Mutating an antibody Fv against a small ubiquitin-related modifier

Target, small ubiquitin-related modifier from Papaver: MGFGLRNRTCLPTNMSGVVVAEGSSSHVHITVKSNCVGDEVFFRMKRNSLLSKLINAYCELKGIQIVPSTFNTIRFVYDGTRIKPEDTPNQLGMENGAEIDCIVELIGGGY

Starting Fv, numbered sequentially along each chain: VH: EVQLVESGGGLVQPGGSLRLSCAASGFTLGNPWIHWVRQAPGKGLEWVASIEPEKNKTYYADSVKGRFTISADTSKNTAYLQMNSLRAEDTAVYYCARDLFPGDDGGGFYYWGQGTLVTVSS VL: DIQMTQSPSSLSASVGDRVTITCRASQSIDSDVAWYQQKPGKAPKLLIYSAPLPLSGVPSRFSGSRSGTDFTLTISSLQPEDFATYYCQQYSSSTITFGEGTKVEIK

Modelled complex:
Amino acid sequence: MGFGLRNRTCLPTNMSGVVVAEGSSSHVHITVKSNCVGDEVFFRMKRNSLLSKLINAYCELKGIQIVPSTFNTIRFVYDGTRIKPEDTPNQLGMENGAEIDCIVELIGGGY
Amino acid sequence: EVQLVESGGGLVQPGGSLRLSCAASGFTLGNPWIHWVRQAPGKGLEWVASIEPEKNKTYYADSVKGRFTISADTSKNTAYLQMNSLRAEDTAVYYCARDLFPGDDGGGFYYWGQGTLVTVSS
Amino acid sequence: DIQMTQSPSSLSASVGDRVTITCRASQSIDSDVAWYQQKPGKAPKLLIYSAPLPLSGVPSRFSGSRSGTDFTLTISSLQPEDFATYYCQQYSSSTITFGEGTKVEIK
């Protein structure tokens, strides 16, 4: 679905008299930067969604396969701390403009 | 690499049926939603149907409700569009597509197949 | 359903021109709008999602903006490879709606 076709059905703004409970504050804009895997990537996601979804999307966009051996050489870091699979933007206190570093260890000077 | 490959298009008479397939590779069908979008010759894009395979939730455009059924077979990593009671106005190239994000976060349709042509003509 | 009224339906422009394409949503929506480029015989290509966020690898001459229910795609300096058809898409409701498309042609 992408986000939320289910979410879309719950909060239609086209119905007169329907309370719109969510606004732009339900989402956060996050930038993923890398030390050697191309340009920055900008994401918008729900504050209570797992950051593992963002990491997977980033890896798909960049052609990075996450396998046990590759996982050990690639880290996603926010505010100095490695992002855990269960973390959400809310749990880490992310606000618009939050930056995640994708850190790829370079062996032999090339990737 | 994420890939989507449609198949099953062809020529069919009005009132007939056809089943389209969308074979996925590079990701596991389950969390990501799959969409069908069609484009009549010389016309714009029209969304047809969507499925959230993990929860087995489906959504349809009004123009196809009751005639089309979207489904997914996670064991074959393939989504399907069963089209019944076909009409001339269903003639189009049918694309399958996937959102940028897996799951319900959205992000537009980043991944598209090559399309398969369905022609409904007597 | 949320209707997306896209304008113009077509335009002619020269390389180097600034091009502006507009979609109006029939009701208030958040930033749940995407923009696509499509060349003949090809599948659409996502340019911008959650307006105004451009995808990585999209040339910087493409930008999106929002003012209320009006969404705009701008190409600041048209290049030869930008001659194509452009579509907006809303994904804010239970159904998905595309704009009718804007064909950008060489003058």

However plausible, the structures and binding effects described here are predictions, not measurements.

1. Problem: Will histidine in place of light-chain Asp30, with lysine in place of light-chain Asp32, let the binder engage the target more strongly? Solution: No, far less strongly, by prediction. Both CDR-L1 aspartates form salt bridges with target Arg44, and the variant cannot be placed reliably. Removing two acids and setting a positive charge near an arginine is the likely cause.

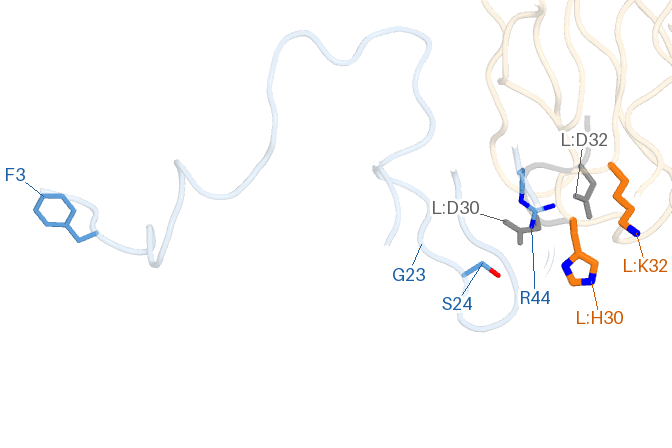
Light-chain His30 and Lys32 with target Ser24 and Arg44, showing old side chains in gray, new ones in orange and target residues in blue. Each close-up shows one of several predicted models, with close polar atoms joined by dashes; some don't hold up in repeat predictions, and the text doesn't count them.

2. Problem: Is glutamate in place of heavy-chain Tyr59, with histidine in place of heavy-chain Gly106, a downgrade from the parent sequence? Solution: No, essentially a lateral move in predicted binding. Neither position holds a steady target contact before or after. The binder shifts, and heavy-chain Asp105 loses its salt bridge to target Lys53, suggesting that this bridge is dispensable. Neither mutation is kept.

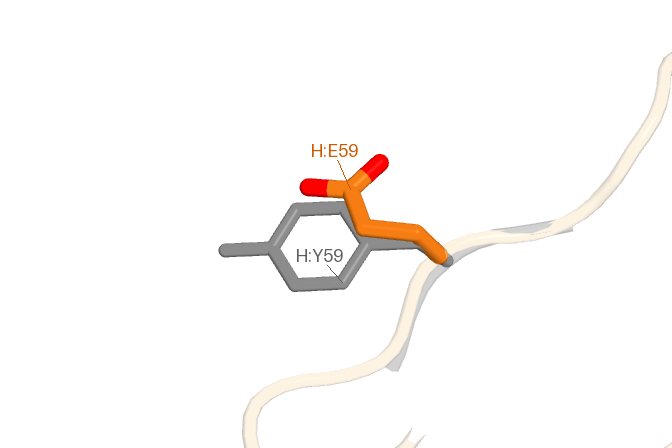
Heavy-chain Glu59, with the old binder laid onto the new pose and no target residue close enough to draw.

3. Problem: State how isoleucine in place of heavy-chain Gly103, with tryptophan in place of heavy-chain Asp105, alters the interaction. Solution: The predicted interaction is diminished. In the parent's CDR-H3, Gly103 grazes target Lys53, while Asp105 pairs with that lysine and hydrogen-bonds to target Ser49 and the Lys46 backbone. The variant's placement is uncertain, but bulky hydrophobic groups probably suit this polar patch poorly.

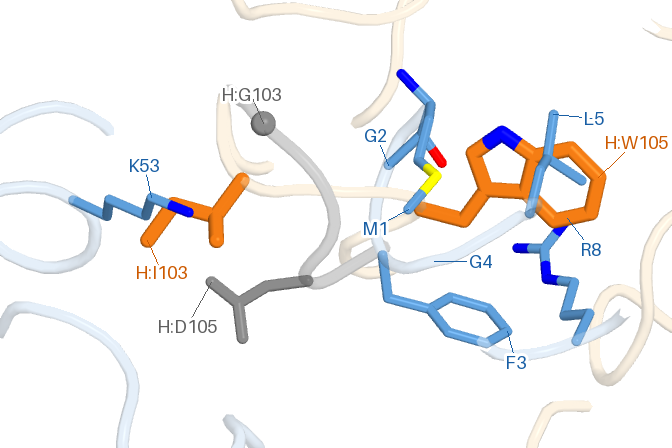
Heavy-chain Ile103 and Trp105, laid onto the parent's pose, with target Phe3, Arg8 and Lys53.

4. Problem: Is alanine in place of heavy-chain Asp99, with tyrosine in place of light-chain Asp30, harmful or helpful? Solution: Very harmful, the prediction suggests. No dependable pose emerges. Tyrosine cannot reproduce Asp30's salt bridge to target Arg44. Asp99 has no steady target contact but might support CDR-H3, so either mutation could be responsible.

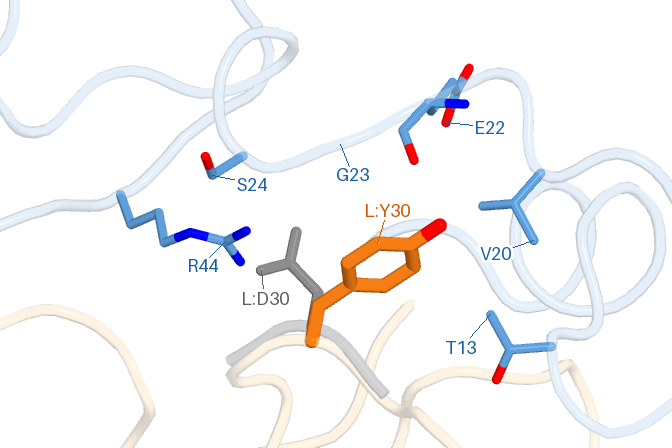
Light-chain Tyr30, laid onto the parent's pose, with target Glu22, Ser24 and Arg44.

5. Problem: Rate glycine in place of both heavy-chain Ser50 and Tyr110 as positive, negative or null for affinity. Solution: Negative, as modelled. Ser50 makes no lasting target contact, whereas Tyr110 rests against target Leu61. Losing that packing is a plausible cause, though the variant's pose is too uncertain to confirm it.

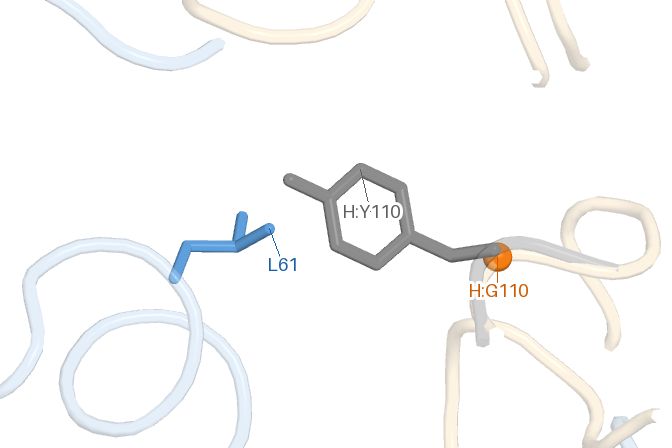
Heavy-chain Gly110, laid onto the parent's pose, with target Leu61.

6. Problem: Up, down or flat: where does binding go with phenylalanine in place of light-chain Tyr49 and isoleucine in place of light-chain Ser50? Solution: Down, by prediction. Framework Tyr49 hydrogen-bonds to the target backbone at Phe42, Phe43 and Arg44, and Ser50 lies against that arginine. The variant has no trustworthy pose. The missing hydroxyl at 49 or the added bulk at 50 may be to blame.

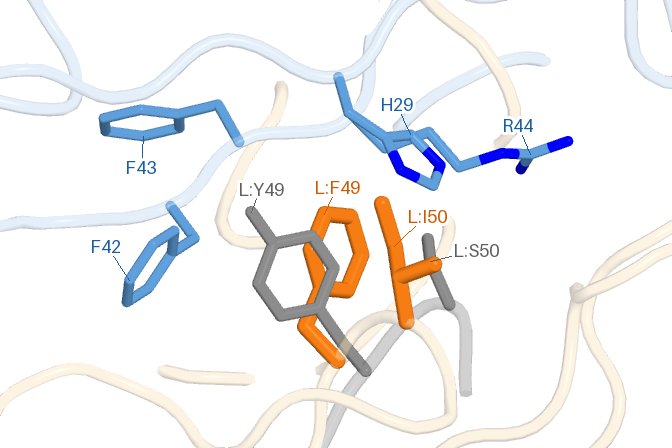
Light-chain Phe49 and Ile50, laid onto the parent's pose, with target His29, Phe42, Phe43 and Arg44.

7. Problem: Will alanine in place of heavy-chain Gly106, with leucine in place of heavy-chain Tyr111, strengthen engagement? Solution: No, weaker binding is expected. Gly106 has no steady target partner, Tyr111 only brushes target Glu60 and Leu61, and the variant cannot be positioned with confidence. These contacts do not explain the loss, and the starting design remains the parent sequence.

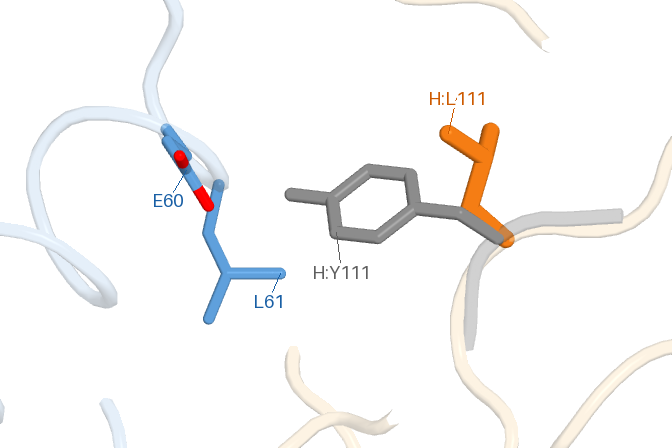
Heavy-chain Leu111, laid onto the parent's pose, with target Glu60 and Leu61.

8. Problem: Should leucine in place of heavy-chain Phe101 be considered a downgrade? Solution: No, a predicted upgrade. This CDR-H3 phenylalanine touches target Phe43 on a strand and Lys53, Leu54 and Ala57 on a helix. Leucine retains only Phe43, and the binder shifts. A smaller hydrophobic side chain may let the loop settle better. The variant becomes the parent sequence.

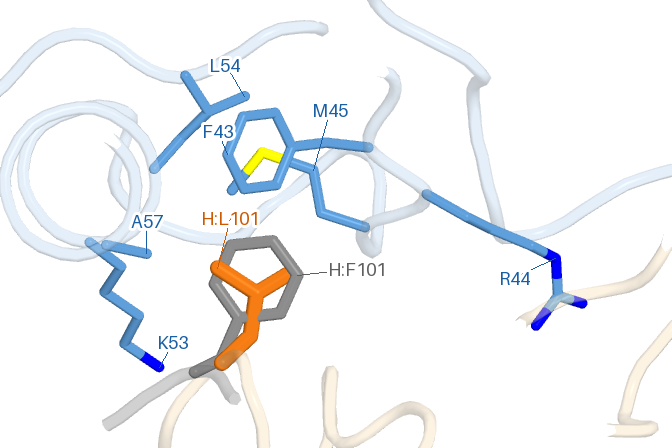
Heavy-chain Leu101 with target Phe43, Lys53, Leu54 and Ala57.

9. Problem: State how glutamate in place of light-chain Ser31, with asparagine in place of light-chain Asp32, alters the interaction. Solution: The modelled interaction is enhanced. Ser31 has no steady contact, but Glu31 hydrogen-bonds to target His29 and forms a salt bridge with target Arg44. Position 32 trades its bridge to Arg44 for a hydrogen bond, and light-chain Tyr49 gains contacts with target Phe43 and Arg44. The broader polar network probably helps, and both mutations are carried forward.

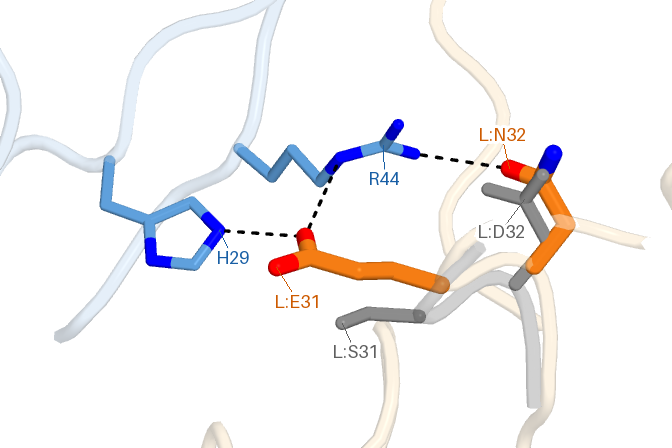
Light-chain Glu31 and Asn32 with target His29 and Arg44.

10. Problem: Is glycine in place of heavy-chain Asp104, with isoleucine in place of light-chain Pro54, harmful or helpful? Solution: Harmful, according to the prediction. Glycine gives up the packing and salt bridge with target Lys46, the likeliest cost. Isoleucine meets target Phe42 as proline does, although light-chain Leu53 loses touch with target His29.

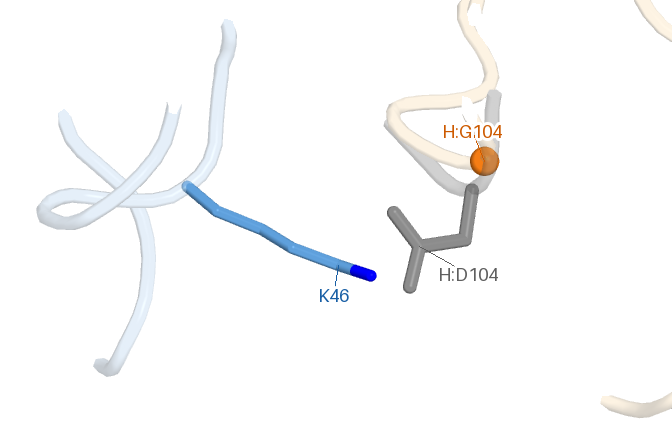
Heavy-chain Gly104 with target Lys46.

11. Problem: Rate histidine in place of heavy-chain Arg98, with tyrosine in place of heavy-chain Pro102, as positive, negative or null. Solution: Strongly negative for computed affinity. Arg98's salt bridge to target Glu60 becomes a hydrogen bond and packing, while Tyr102 only skims target Lys53, against which proline sits. Other contacts come and go. Both the lost charge and the lost rigidity of proline may matter.

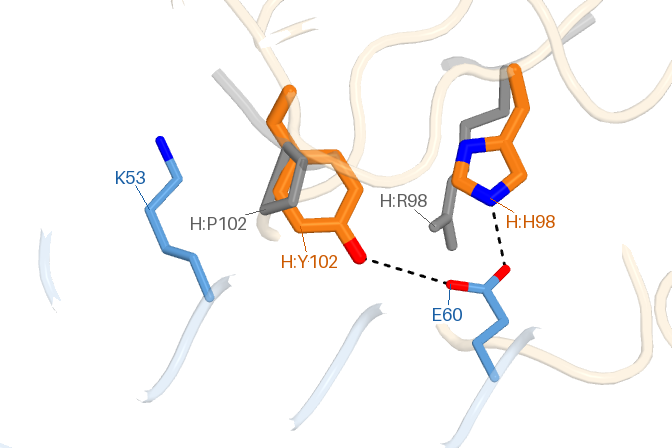
Heavy-chain His98 and Tyr102 with target Lys53 and Glu60.

12. Problem: Up, down or flat: how does valine in place of heavy-chain Leu101, with serine in place of light-chain Asn32, affect binding? Solution: Down, as computed. Valine touches target Phe43 and adds Lys53, and serine keeps the hydrogen bond to target Arg44. The cost may be indirect: heavy-chain Asp104 trades its salt bridge to target Lys46 for backbone hydrogen bonds, and heavy-chain Pro102 loses target Lys53.

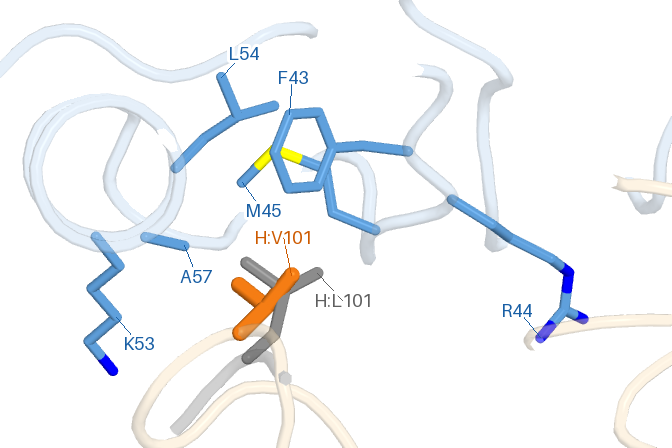
Heavy-chain Val101 with target Phe43, Met45 and Lys53.

13. Problem: Will tyrosine in place of light-chain Ser56 let the binder engage more strongly? Solution: No, about as strongly, by prediction. This CDR-L2 tyrosine keeps serine's hydrogen bond to target Lys62, adds one to target Asp39, and lies against both and target Val41. Light-chain Tyr49 loses its bond to the target Arg44 backbone, perhaps offsetting the gains. The parent sequence stands.

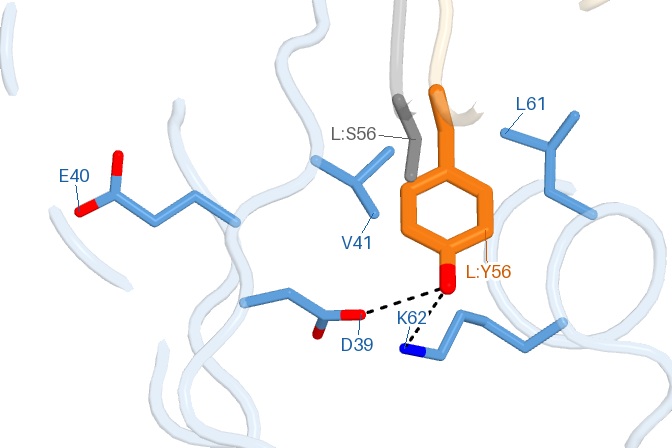
Light-chain Tyr56 with target Asp39, Val41 and Lys62.

14. Problem: Is arginine in place of heavy-chain Gly26, with asparagine in place of heavy-chain Leu101, a downgrade? Solution: Yes, a predicted downgrade. Position 26 only grazes the target either way. Asn101 loses the packing against target Phe43, the binder shifts, and heavy-chain Asp104 loses its bridge to target Lys46. A polar amide probably makes a poor partner for that aromatic ring.

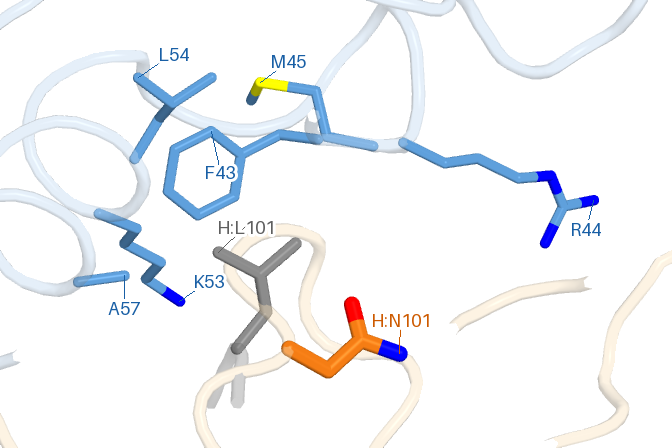
Heavy-chain Asn101 with target Phe43, Arg44 and Lys53.

15. Problem: State how glycine in place of light-chain Ser50, with serine in place of light-chain Leu55, alters the interaction. Solution: The computed interaction is enhanced. Position 50 goes from resting on target Arg44 to brushing it and target His29, while position 55 has no steady contact either way. Light-chain Pro52 gains packing against His29, but light-chain Tyr49 and Ser56 lose contacts. CDR-L2 may sit more comfortably, though the contacts give no clear explanation. Both mutations join the parent sequence.

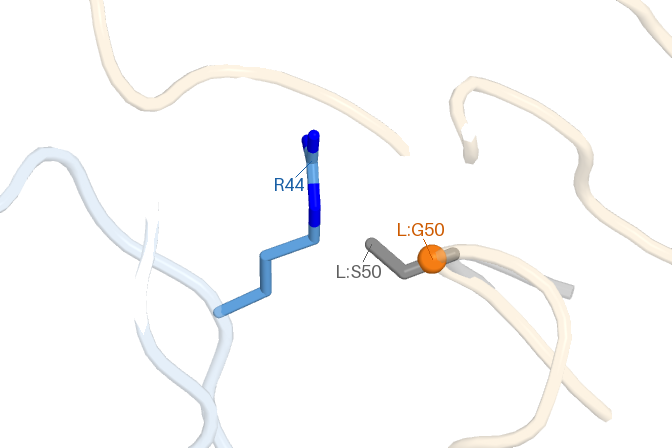
Light-chain Gly50 with target Arg44.

16. Problem: Is phenylalanine in place of heavy-chain Tyr110, with isoleucine in place of light-chain Glu31, harmful or helpful? Solution: Very harmful to predicted binding. Phe110 keeps the contact with target Leu61. Ile31 still touches target Arg44 but loses the salt bridge, along with the hydrogen bond to target His29, and some CDR-L2 packing disappears. Losing the glutamate is the likelier cause.

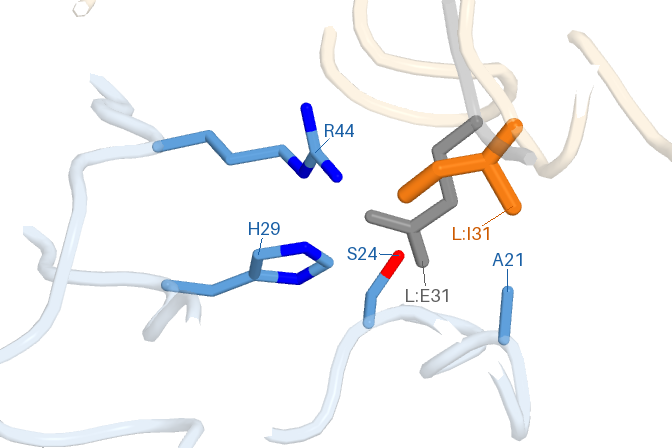
Light-chain Ile31 with target His29 and Arg44.

The best design comes from round 15 and is predicted to bind far better than the start. It carries heavy-chain Leu101 and light-chain Glu31, Asn32, Gly50 and Ser55.

Final Fv: VH: EVQLVESGGGLVQPGGSLRLSCAASGFTLGNPWIHWVRQAPGKGLEWVASIEPEKNKTYYADSVKGRFTISADTSKNTAYLQMNSLRAEDTAVYYCARDLLPGDDGGGFYYWGQGTLVTVSS VL: DIQMTQSPSSLSASVGDRVTITCRASQSIDENVAWYQQKPGKAPKLLIYGAPLPSSGVPSRFSGSRSGTDFTLTISSLQPEDFATYYCQQYSSSTITFGEGTKVEIK

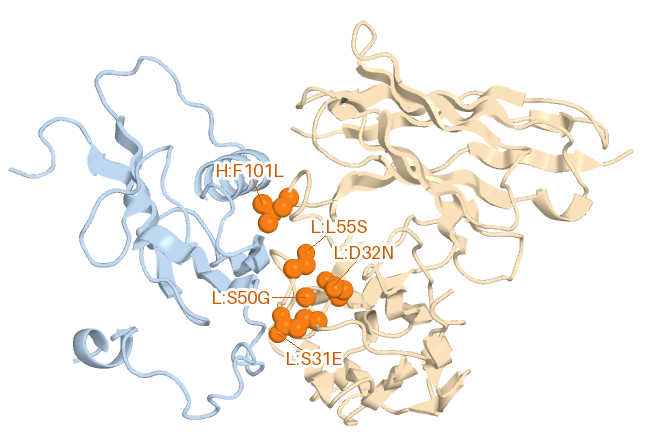
The final complex, with the target in pale blue, the binder in pale orange and side chains that differ from the start as orange spheres.

The predictions favor matching this target's charges. Target Arg44 is best served by acidic light-chain Asp30 and Glu31, the latter also reaching target His29, with polar Asn32 alongside. In the heavy chain, they favor Asp104 for target Lys46, Asp105 for the polar patch around target Ser49, and Arg98 for target Glu60.

For packing, they favor a medium-sized hydrophobic side chain, leucine, at heavy-chain 101 against target Phe43, proline at heavy-chain 102 against target Lys53, and an aromatic ring at heavy-chain 110 against target Leu61. In the light chain, they favor Tyr49 bonding to the target backbone, with a small residue at 50.

Most of these preferences are inferred from paired mutations. They argue against removing the acids at light-chain 30 and 31, adding bulk at heavy-chain 102, 103 and 105, making heavy-chain 101 polar, or assuming that more contacts mean stronger predicted binding.